# A nanobody against a ComN-like regulator, mutation by mutation

A single tryptophan stands out on the surface in question, a mostly helical patch that mixes leucines and isoleucines with asparagines, a histidine and an arginine. The target is a ComN-like post-transcriptional regulator from Paenibacillaceae, possibly just one domain of it, and the binder is a 122-residue nanobody.

Target sequence: MNILPIHERLAELWTIRIRRQLTGDEQADFEHCLAVNAMHIRQLANLHNLSLIASMVQDVEWQHEICQRLEKLSGQPPGSPQT

Starting nanobody: QVQLQESGGGLVQAGGSLRLSCAASGRISSGDLFGWFRQAPGKEREFVAAVQWSDGSTYNADSVKGRFTISRDNAKNTVSLQMNSLKPEDTAVYYCAAIRRGFYSSSRNIYWGQGTQVTVSS

Predicted structure:
Amino acid sequence: MNILPIHERLAELWTIRIRRQLTGDEQADFEHCLAVNAMHIRQLANLHNLSLIASMVQDVEWQHEICQRLEKLSGQPPGSPQT
Amino acid sequence: QVQLQESGGGLVQAGGSLRLSCAASGRISSGDLFGWFRQAPGKEREFVAAVQWSDGSTYNADSVKGRFTISRDNAKNTVSLQMNSLKPEDTAVYYCAAIRRGFYSSSRNIYWGQGTQVTVSS
């Protein structure tokens, strides 16, 4: 999982929550970060599922489109190895 | 693990319609993709249609676009393929498939049903 600003905030809020109750604003941030993370992960999962199909049908143009979308969504710089 | 059972295949006249159903048992994850593939005698298995479980987004192979519609029913854990304007070229064994990511892994596994025969006579 890439380190996104929402992940850093989630880690911070979790650390606070262990020691005291979150404030109302902190709780709202926590819920917002969770919602953004859920959307991000679903987008990544959808693209990886499509990547498998595009590979199975050997559609090179579609494979390239999916790779570009994955790089943009993951925040990786252009030309990074794909796992 | 997920188990898949297809139903709804059969013999139909060209121009007719069939509706295939795939019942999924076991846990379904929001990140799963479900789909249909088909294999005619002497040919390789080919992609037909897929649906993302999370939001219902669909994808169709060009050969069936406009004629086949895939859908999912969250409450019943089923995936359906409505096949309209059937052609003899659609004759094949149709397989339901599930694509699932392993826990804490980027790897994907494909789970296959046993298949259901669709025969379109001219």

All the structures and effects on binding described here are computed, and none is measured. Residues are numbered sequentially along each chain, without an antibody numbering scheme. Each candidate is built on the best design so far, called the parent, and compared with it.

## CDR3 and the middle of the helix

The first candidate carries R101Y in CDR3. The starting nanobody has no reliable pose on the target, so its Arg101 has no contacts to speak of.

The calculation favors the mutation, and this candidate becomes the parent. Tyr101 rests against the target's His48 and makes a backbone hydrogen bond to Asn49. An aromatic ring probably gives histidine a better packing partner than a flexible, charged arginine does. The backbone bond needs no particular side chain, though the ring may help hold it in place.

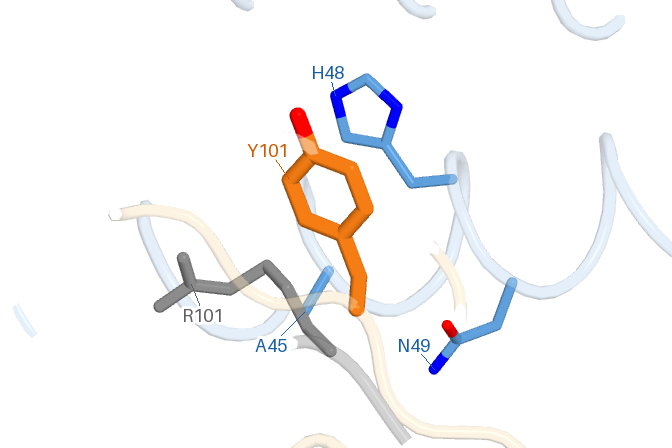
R101Y is shown near the target's Ala45, His48 and Asn49, with the old side chain in gray, the new one in orange and target residues in blue. Throughout, dashed lines are the polar contacts of just the one model drawn; the description keeps to bonds found in a majority of the models.

Next door, R100Q replaces a binder arginine that only grazes the target's Asn49.

Predicted binding is stronger, so Gln100 is kept. It too only grazes Asn49, and the contact changes lie elsewhere. The binder's Ser30, Tyr59 and Ile99 pick up the target's Arg42, Trp62 and Leu52, respectively, while its Ile110 and Trp112 lose Met56. Removing the charge may let the nanobody settle differently, but the local contacts do not explain the gain.

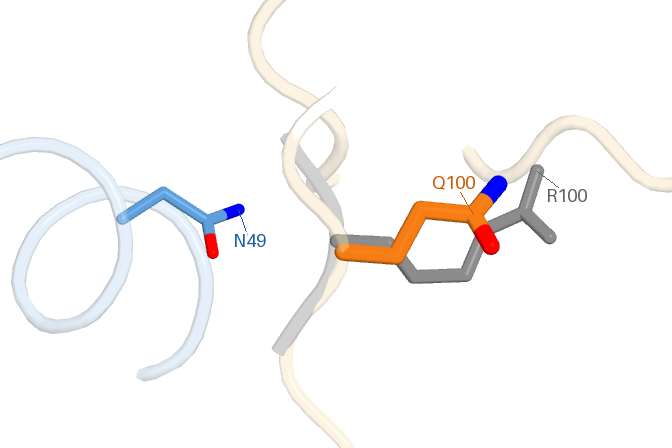
R100Q is shown beside the target's Asn49.

## CDR2, CDR3 and the flanks of the site

The next candidate combines Q52Y, S54L and I110Y. In the parent, Gln52 packs against the target's Asn46 and hydrogen bonds to it, Ser54 leans on Arg42, and Ile110 touches Leu52.

This combination scores far below the parent and is dropped. The nanobody no longer has a dependable pose, so there are no new contacts to inspect. All three replacements are bulkier, which makes crowding a reasonable guess, but this candidate cannot tell us which mutation is responsible.

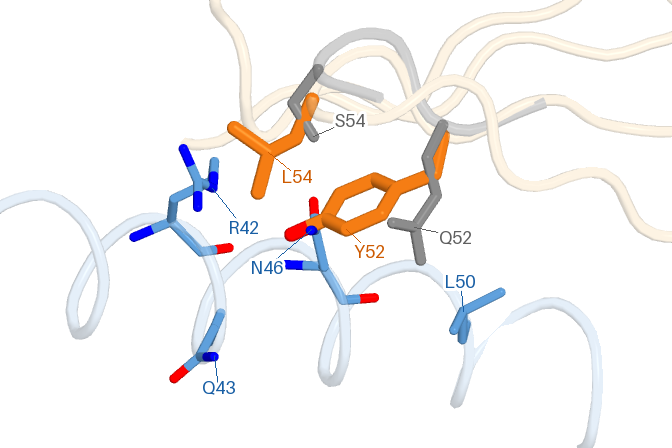
Q52Y and S54L are shown with the variant laid onto the parent's pose, near the target's Arg42, Gln43, Asn46 and Leu50.

F103L changes a CDR3 phenylalanine whose ring lies across the target's Ile41, Leu44 and Ala45.

The mutation is predicted to be very harmful, and Phe103 stays. Leu103 finds no lasting contact with the target, and the pose shifts. The binder's Gln52 loses its hydrogen bond to Asn46 and Ile99 its backbone bond to Asn49, although new bonds form from Ser30 to Arg42 and from Arg108 to Asn49. Hydrophobicity alone seems insufficient here: the patch probably needs the reach and flat face of a ring.

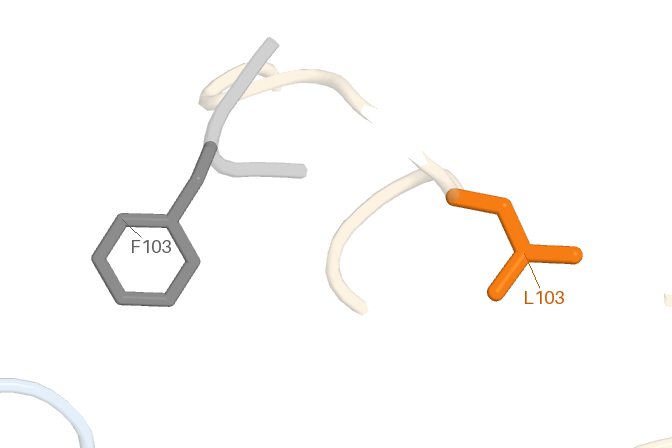
F103L is shown with the old binder laid onto the new pose, where no target residue is close enough to be drawn.

Also in CDR3, I99F replaces an isoleucine that packs against the target's Asn49, Leu52 and Ile53 and makes a backbone hydrogen bond to Asn49.

The candidate scores above the parent and takes its place. Phe99 keeps all those contacts and extends to the target's Met56, which the binder's Ile110 also regains. In exchange, the binder's Tyr101 loses Ala45 and its Arg108 loses His48. The likely benefit is fuller coverage of the nonpolar surface formed by Leu52, Ile53 and Met56.

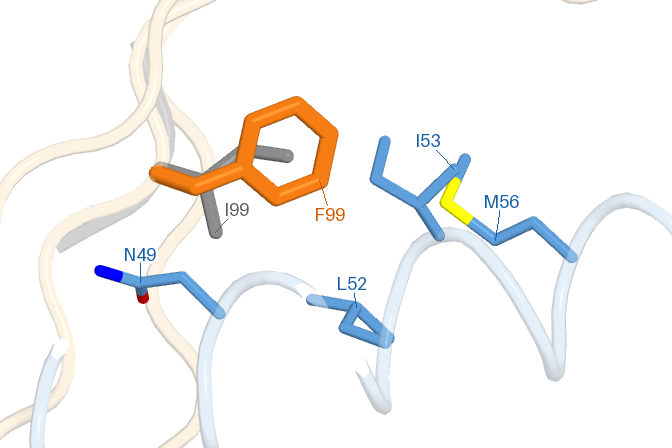
I99F is shown with the target's Asn49, Leu52, Ile53 and Met56.

## The three loops along the helix

G31N, S54G and R108T arrive together, one in each CDR. Beforehand, Gly31 makes a backbone hydrogen bond to the target's Asn49, Ser54 packs against Arg42, and Arg108 lies on Leu52.

The set is favored by the calculation, and all three mutations are carried forward. Asn31 packs against the target's Arg42 and Ala45, giving up the backbone bond, and Gly54 only brushes Arg42. Thr108 keeps Leu52 and adds a hydrogen bond to Asn49. Elsewhere in the binder, Tyr59 gains a hydrogen bond to Asn46, Gln52 reaches Arg42, and Phe47 trades Val57 for Trp62.

Threonine plausibly suits a spot between a leucine and an asparagine, since it offers both a methyl and a hydroxyl. Still, no single mutation can take the credit.

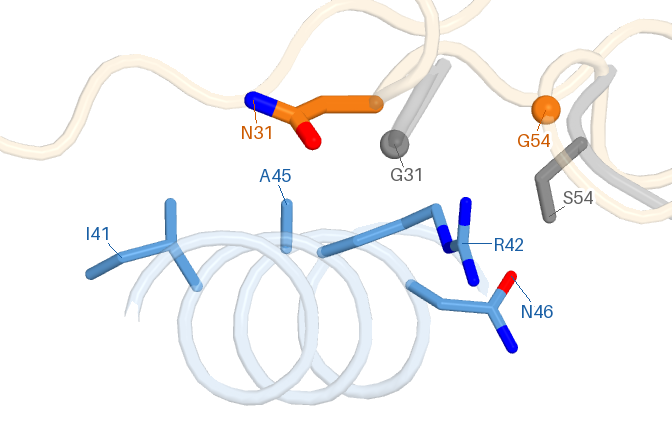
G31N and S54G are shown near the target's Ile41, Arg42, Ala45 and Asn46.

## CDR1 and CDR2 around Asn46 and Leu50

L33I swaps a CDR1 leucine for its isomer. Leu33 sits against the target's Asn49 and Leu50.

Predicted binding is weaker, so the leucine remains. Ile33 keeps both contacts and adds Ile53, but three others disappear: binder Phe37 with Ile53, Phe47 with Trp62, and Gln52 with Arg42. Isoleucine branches closer to the backbone, which may nudge the nanobody out of its preferred seating. A residue can gain contacts while the interface as a whole suffers.

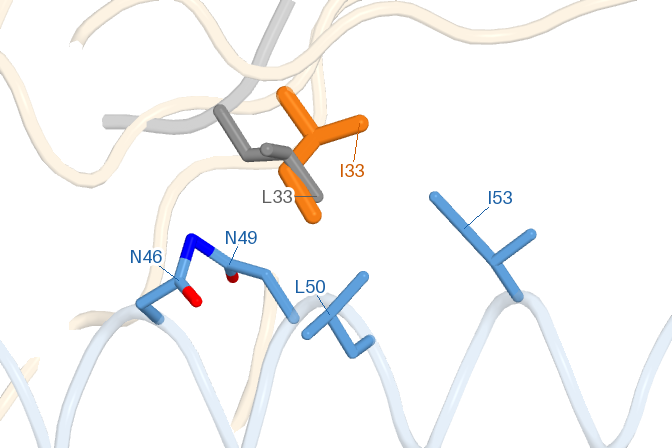
L33I is shown with the target's Asn46, Asn49, Leu50 and Ile53.

Another candidate brings together S30T, L33H and Y59L. The parent's Ser30 scarcely reaches the target's Arg42, Leu33 touches Asn49 and Leu50, and Tyr59 hydrogen bonds to Asn46 while packing on Leu50.

The calculation disfavors this set, and it is discarded. Thr30 remains marginal, His33 packs against Asn46, Asn49 and Leu50 with a hydrogen bond to Asn49, and Leu59 touches Trp62 in place of the tyrosine's partners. The same three contacts lost with L33I vanish again. That suggests position 33 is involved, though the mutations cannot be separated here.

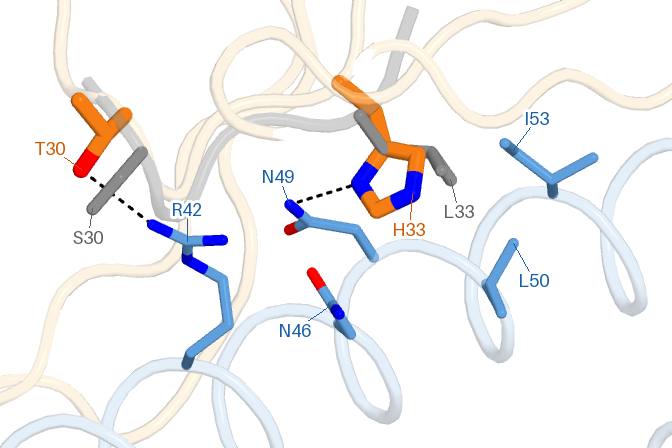
L33H and S30T are shown near the target's Arg42, Asn46, Asn49, Leu50 and Ile53.

L33H is then made alone, again replacing the leucine that lies on the target's Asn49 and Leu50.

It scores below the parent and is not kept. His33 hydrogen bonds to both Asn46 and Asn49 but leaves Leu50, and the binder's Phe37, Phe47 and Gln52 lose the same partners as before. The ring probably disturbs the fit by more than its hydrogen bonds repay. This mutation could therefore account for the preceding result without the other two.

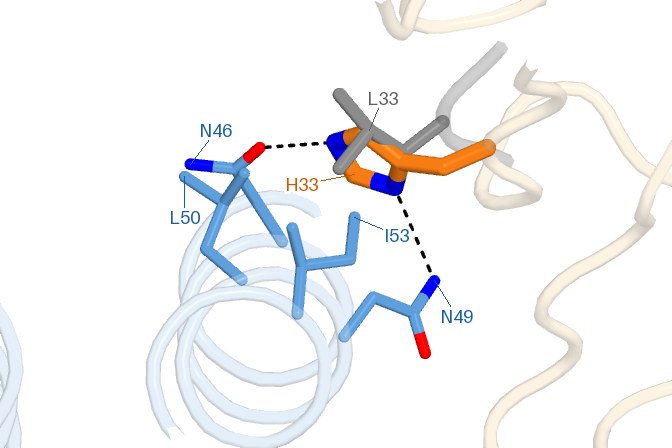
L33H is shown with the target's Asn46, Asn49, Leu50 and Ile53.

In CDR2, Y59Q removes the tyrosine that hydrogen bonds to the target's Asn46 and packs against Leu50.

The mutation is predicted to be harmless but no improvement, so the parent is unchanged. Gln59 loses the hydrogen bond, keeps Leu50 and reaches Trp62. Apparently neither the ring nor that bond is essential, perhaps because the new packing compensates.

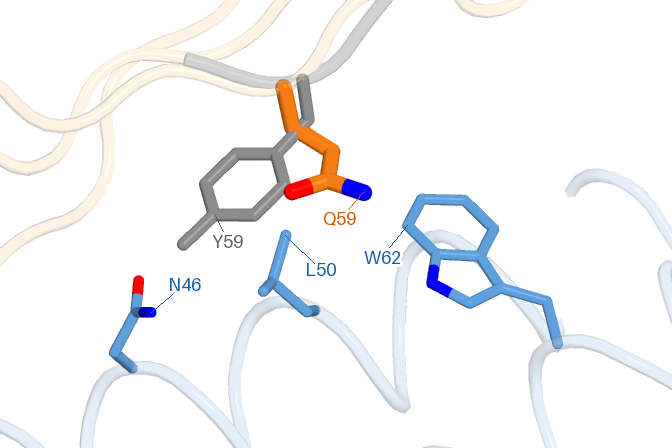
Y59Q is shown with the target's Asn46, Leu50 and Trp62.

## The surroundings of Asn49

F99T puts a small polar residue where the binder's phenylalanine covers the target's Asn49, Leu52, Ile53 and Met56, with a backbone hydrogen bond to Asn49.

This one is predicted to be harmful, and Phe99 is retained. Thr99 keeps the backbone bond and adds a side-chain bond to Asn49, while the binder's Thr108 loses its own bond to that residue. Contact between position 99 and Leu52, Ile53 and Met56 is gone. Together with I99F, this suggests that the position is valued mainly for the nonpolar surface it covers.

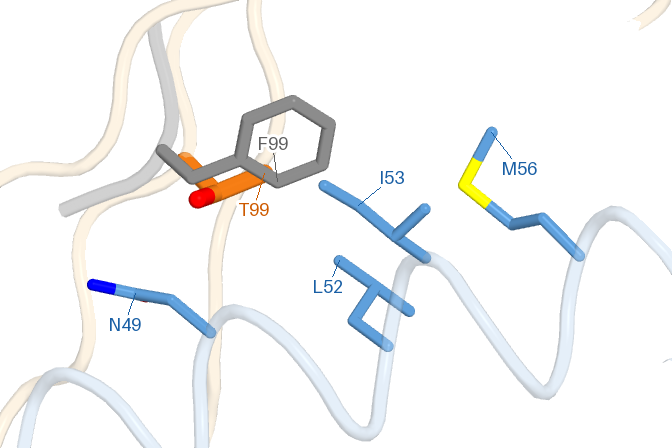
F99T is shown with the target's Asn49, Leu52, Ile53 and Met56.

L33N returns to the binder leucine that packs against the target's Asn49 and Leu50.

The candidate scores about level with the parent, which stays. Asn33 gives up Leu50 and hydrogen bonds to Asn46 and Asn49, much as histidine does, but leaves the rest of the interface intact. Asparagine resembles leucine in outline, with a small fork at the same distance from the backbone. Across the four residues tried here, shape therefore seems to matter more than polarity.

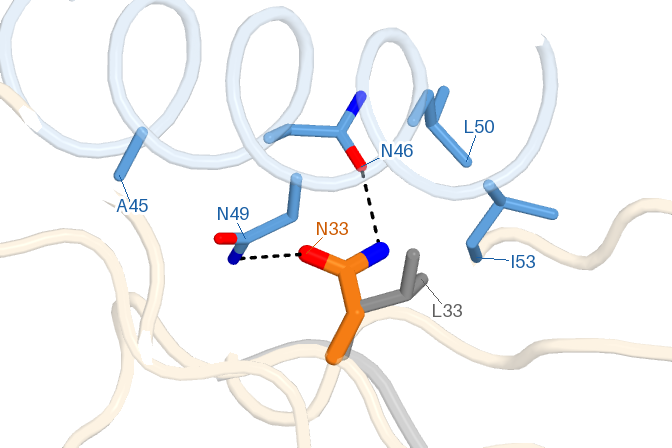
L33N is shown with the target's Ala45, Asn46, Asn49, Leu50 and Ile53.

G54S, F99I and Y101R together restore three starting residues. In the parent, Gly54 brushes the target's Arg42, and Phe99 spans Asn49, Leu52, Ile53 and Met56. Tyr101 packs against Ala45 and His48, and both aromatic residues make backbone bonds to Asn49.

Predicted binding is far weaker, and the reversions are dropped. No trustworthy pose remains. Losing both rings is a likely cause, given that each helps when introduced alone, but the share of each reversion is unknown.

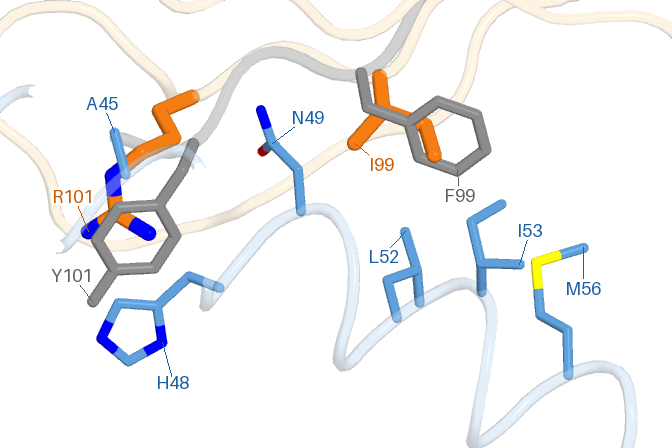
F99I and Y101R are shown near the target's Ala45, His48, Asn49, Leu52, Ile53 and Met56.

## Arg42 and the target's chain ends

S30R lengthens a CDR1 serine that hardly touches the target's Arg42.

The calculation is essentially indifferent, and Ser30 stays. Arg30 brings its positive charge close to that of Arg42, which might be expected to cost something. At the edge of the interface, water and side-chain flexibility may soften the repulsion.

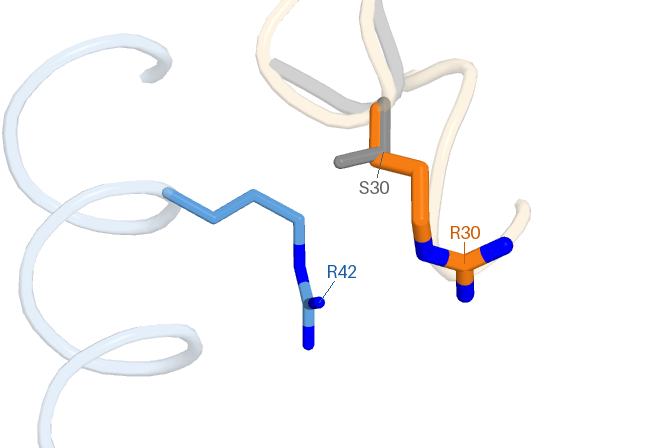
S30R is shown beside the target's Arg42.

S106R alters a CDR3 serine that makes only glancing contact with Gln82 and Thr83, at the target's C terminus.

Predicted binding is about the same, and the mutation is not adopted. Arg106 has no persistent partner on the target. It probably points into solvent, where its identity matters little.

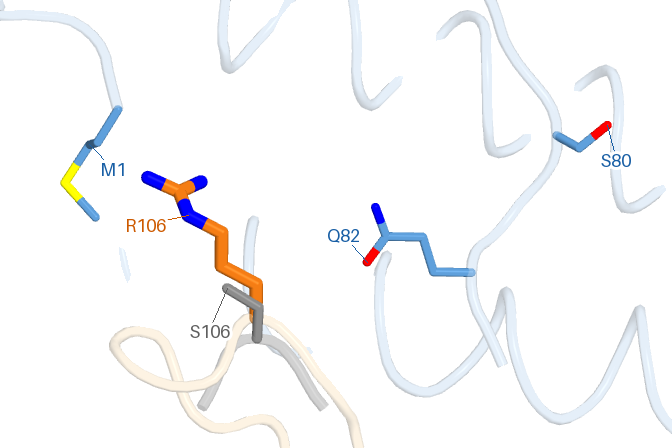
S106R is shown near the target's Met1, Ser80 and Gln82.

Q52Y is now tested without companions. The parent's Gln52 packs against the target's Arg42 and Asn46.

The calculation strongly disfavors it, so the glutamine stays. Tyr52 keeps both contacts and adds a hydrogen bond to the backbone of Arg42, while the binder's Ser30 and Asn31 gain bonds to Arg42 and Asn49, respectively. These contacts do not explain the drop, although the ring may simply be too bulky. Q52Y could also underlie the earlier result with S54L and I110Y, bearing in mind that the parent differs.

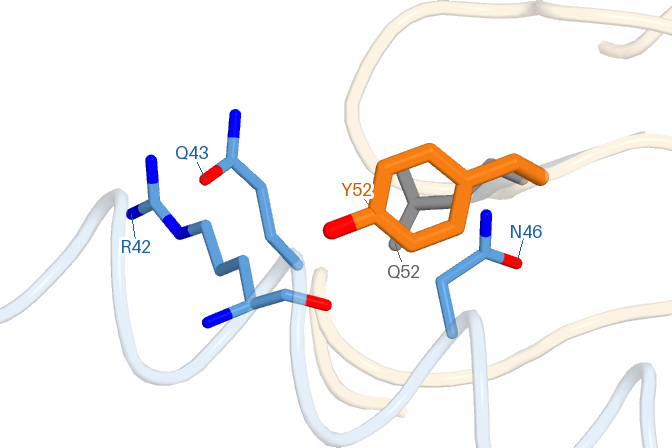
Q52Y is shown with the target's Arg42, Gln43 and Asn46.

## The whole interface

The best design overall carries G31N, S54G, I99F, R100Q, R101Y and R108T. It scores far above the starting nanobody, and its predicted interface is moderately confident.

Final nanobody: QVQLQESGGGLVQAGGSLRLSCAASGRISSNDLFGWFRQAPGKEREFVAAVQWGDGSTYNADSVKGRFTISRDNAKNTVSLQMNSLKPEDTAVYYCAAFQYGFYSSSTNIYWGQGTQVTVSS

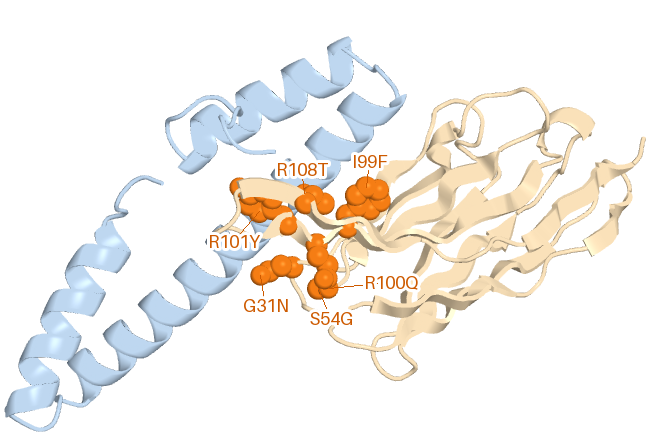
The final complex is shown with the target in pale blue, the binder in pale orange and the side chains that differ from the start as orange spheres.

The predictions favor three aromatic CDR3 residues laid along the target's helix. Phe103 covers Ile41, Leu44 and Ala45 and reaches Met1, Tyr101 covers Ala45 and His48, and Phe99 covers Leu52, Ile53 and Met56. The target's Asn49 is the polar hub, bonded to the backbones of Phe99 and Tyr101 and to Thr108.

The binder's Ile110 and framework residues Phe37, Phe47 and Trp112 extend the nonpolar contact over the target's Leu52, Ile53, Met56 and Trp62, though none is tested alone. Elsewhere on the binder, the predictions prefer glutamine to arginine at 100, glutamine to tyrosine at 52, and a leucine-like shape at 33. Position 59 tolerates glutamine, and positions 30 and 106 tolerate arginine. Asn31, Gly54 and Thr108 are supported only as a group.

The calculations argue against shrinking the rings at 99 and 103, restoring arginine at 101, putting isoleucine or histidine at 33, and placing tyrosine at 52. On this target, they give little reward for extra hydrogen bonds that come at the expense of packing and fit.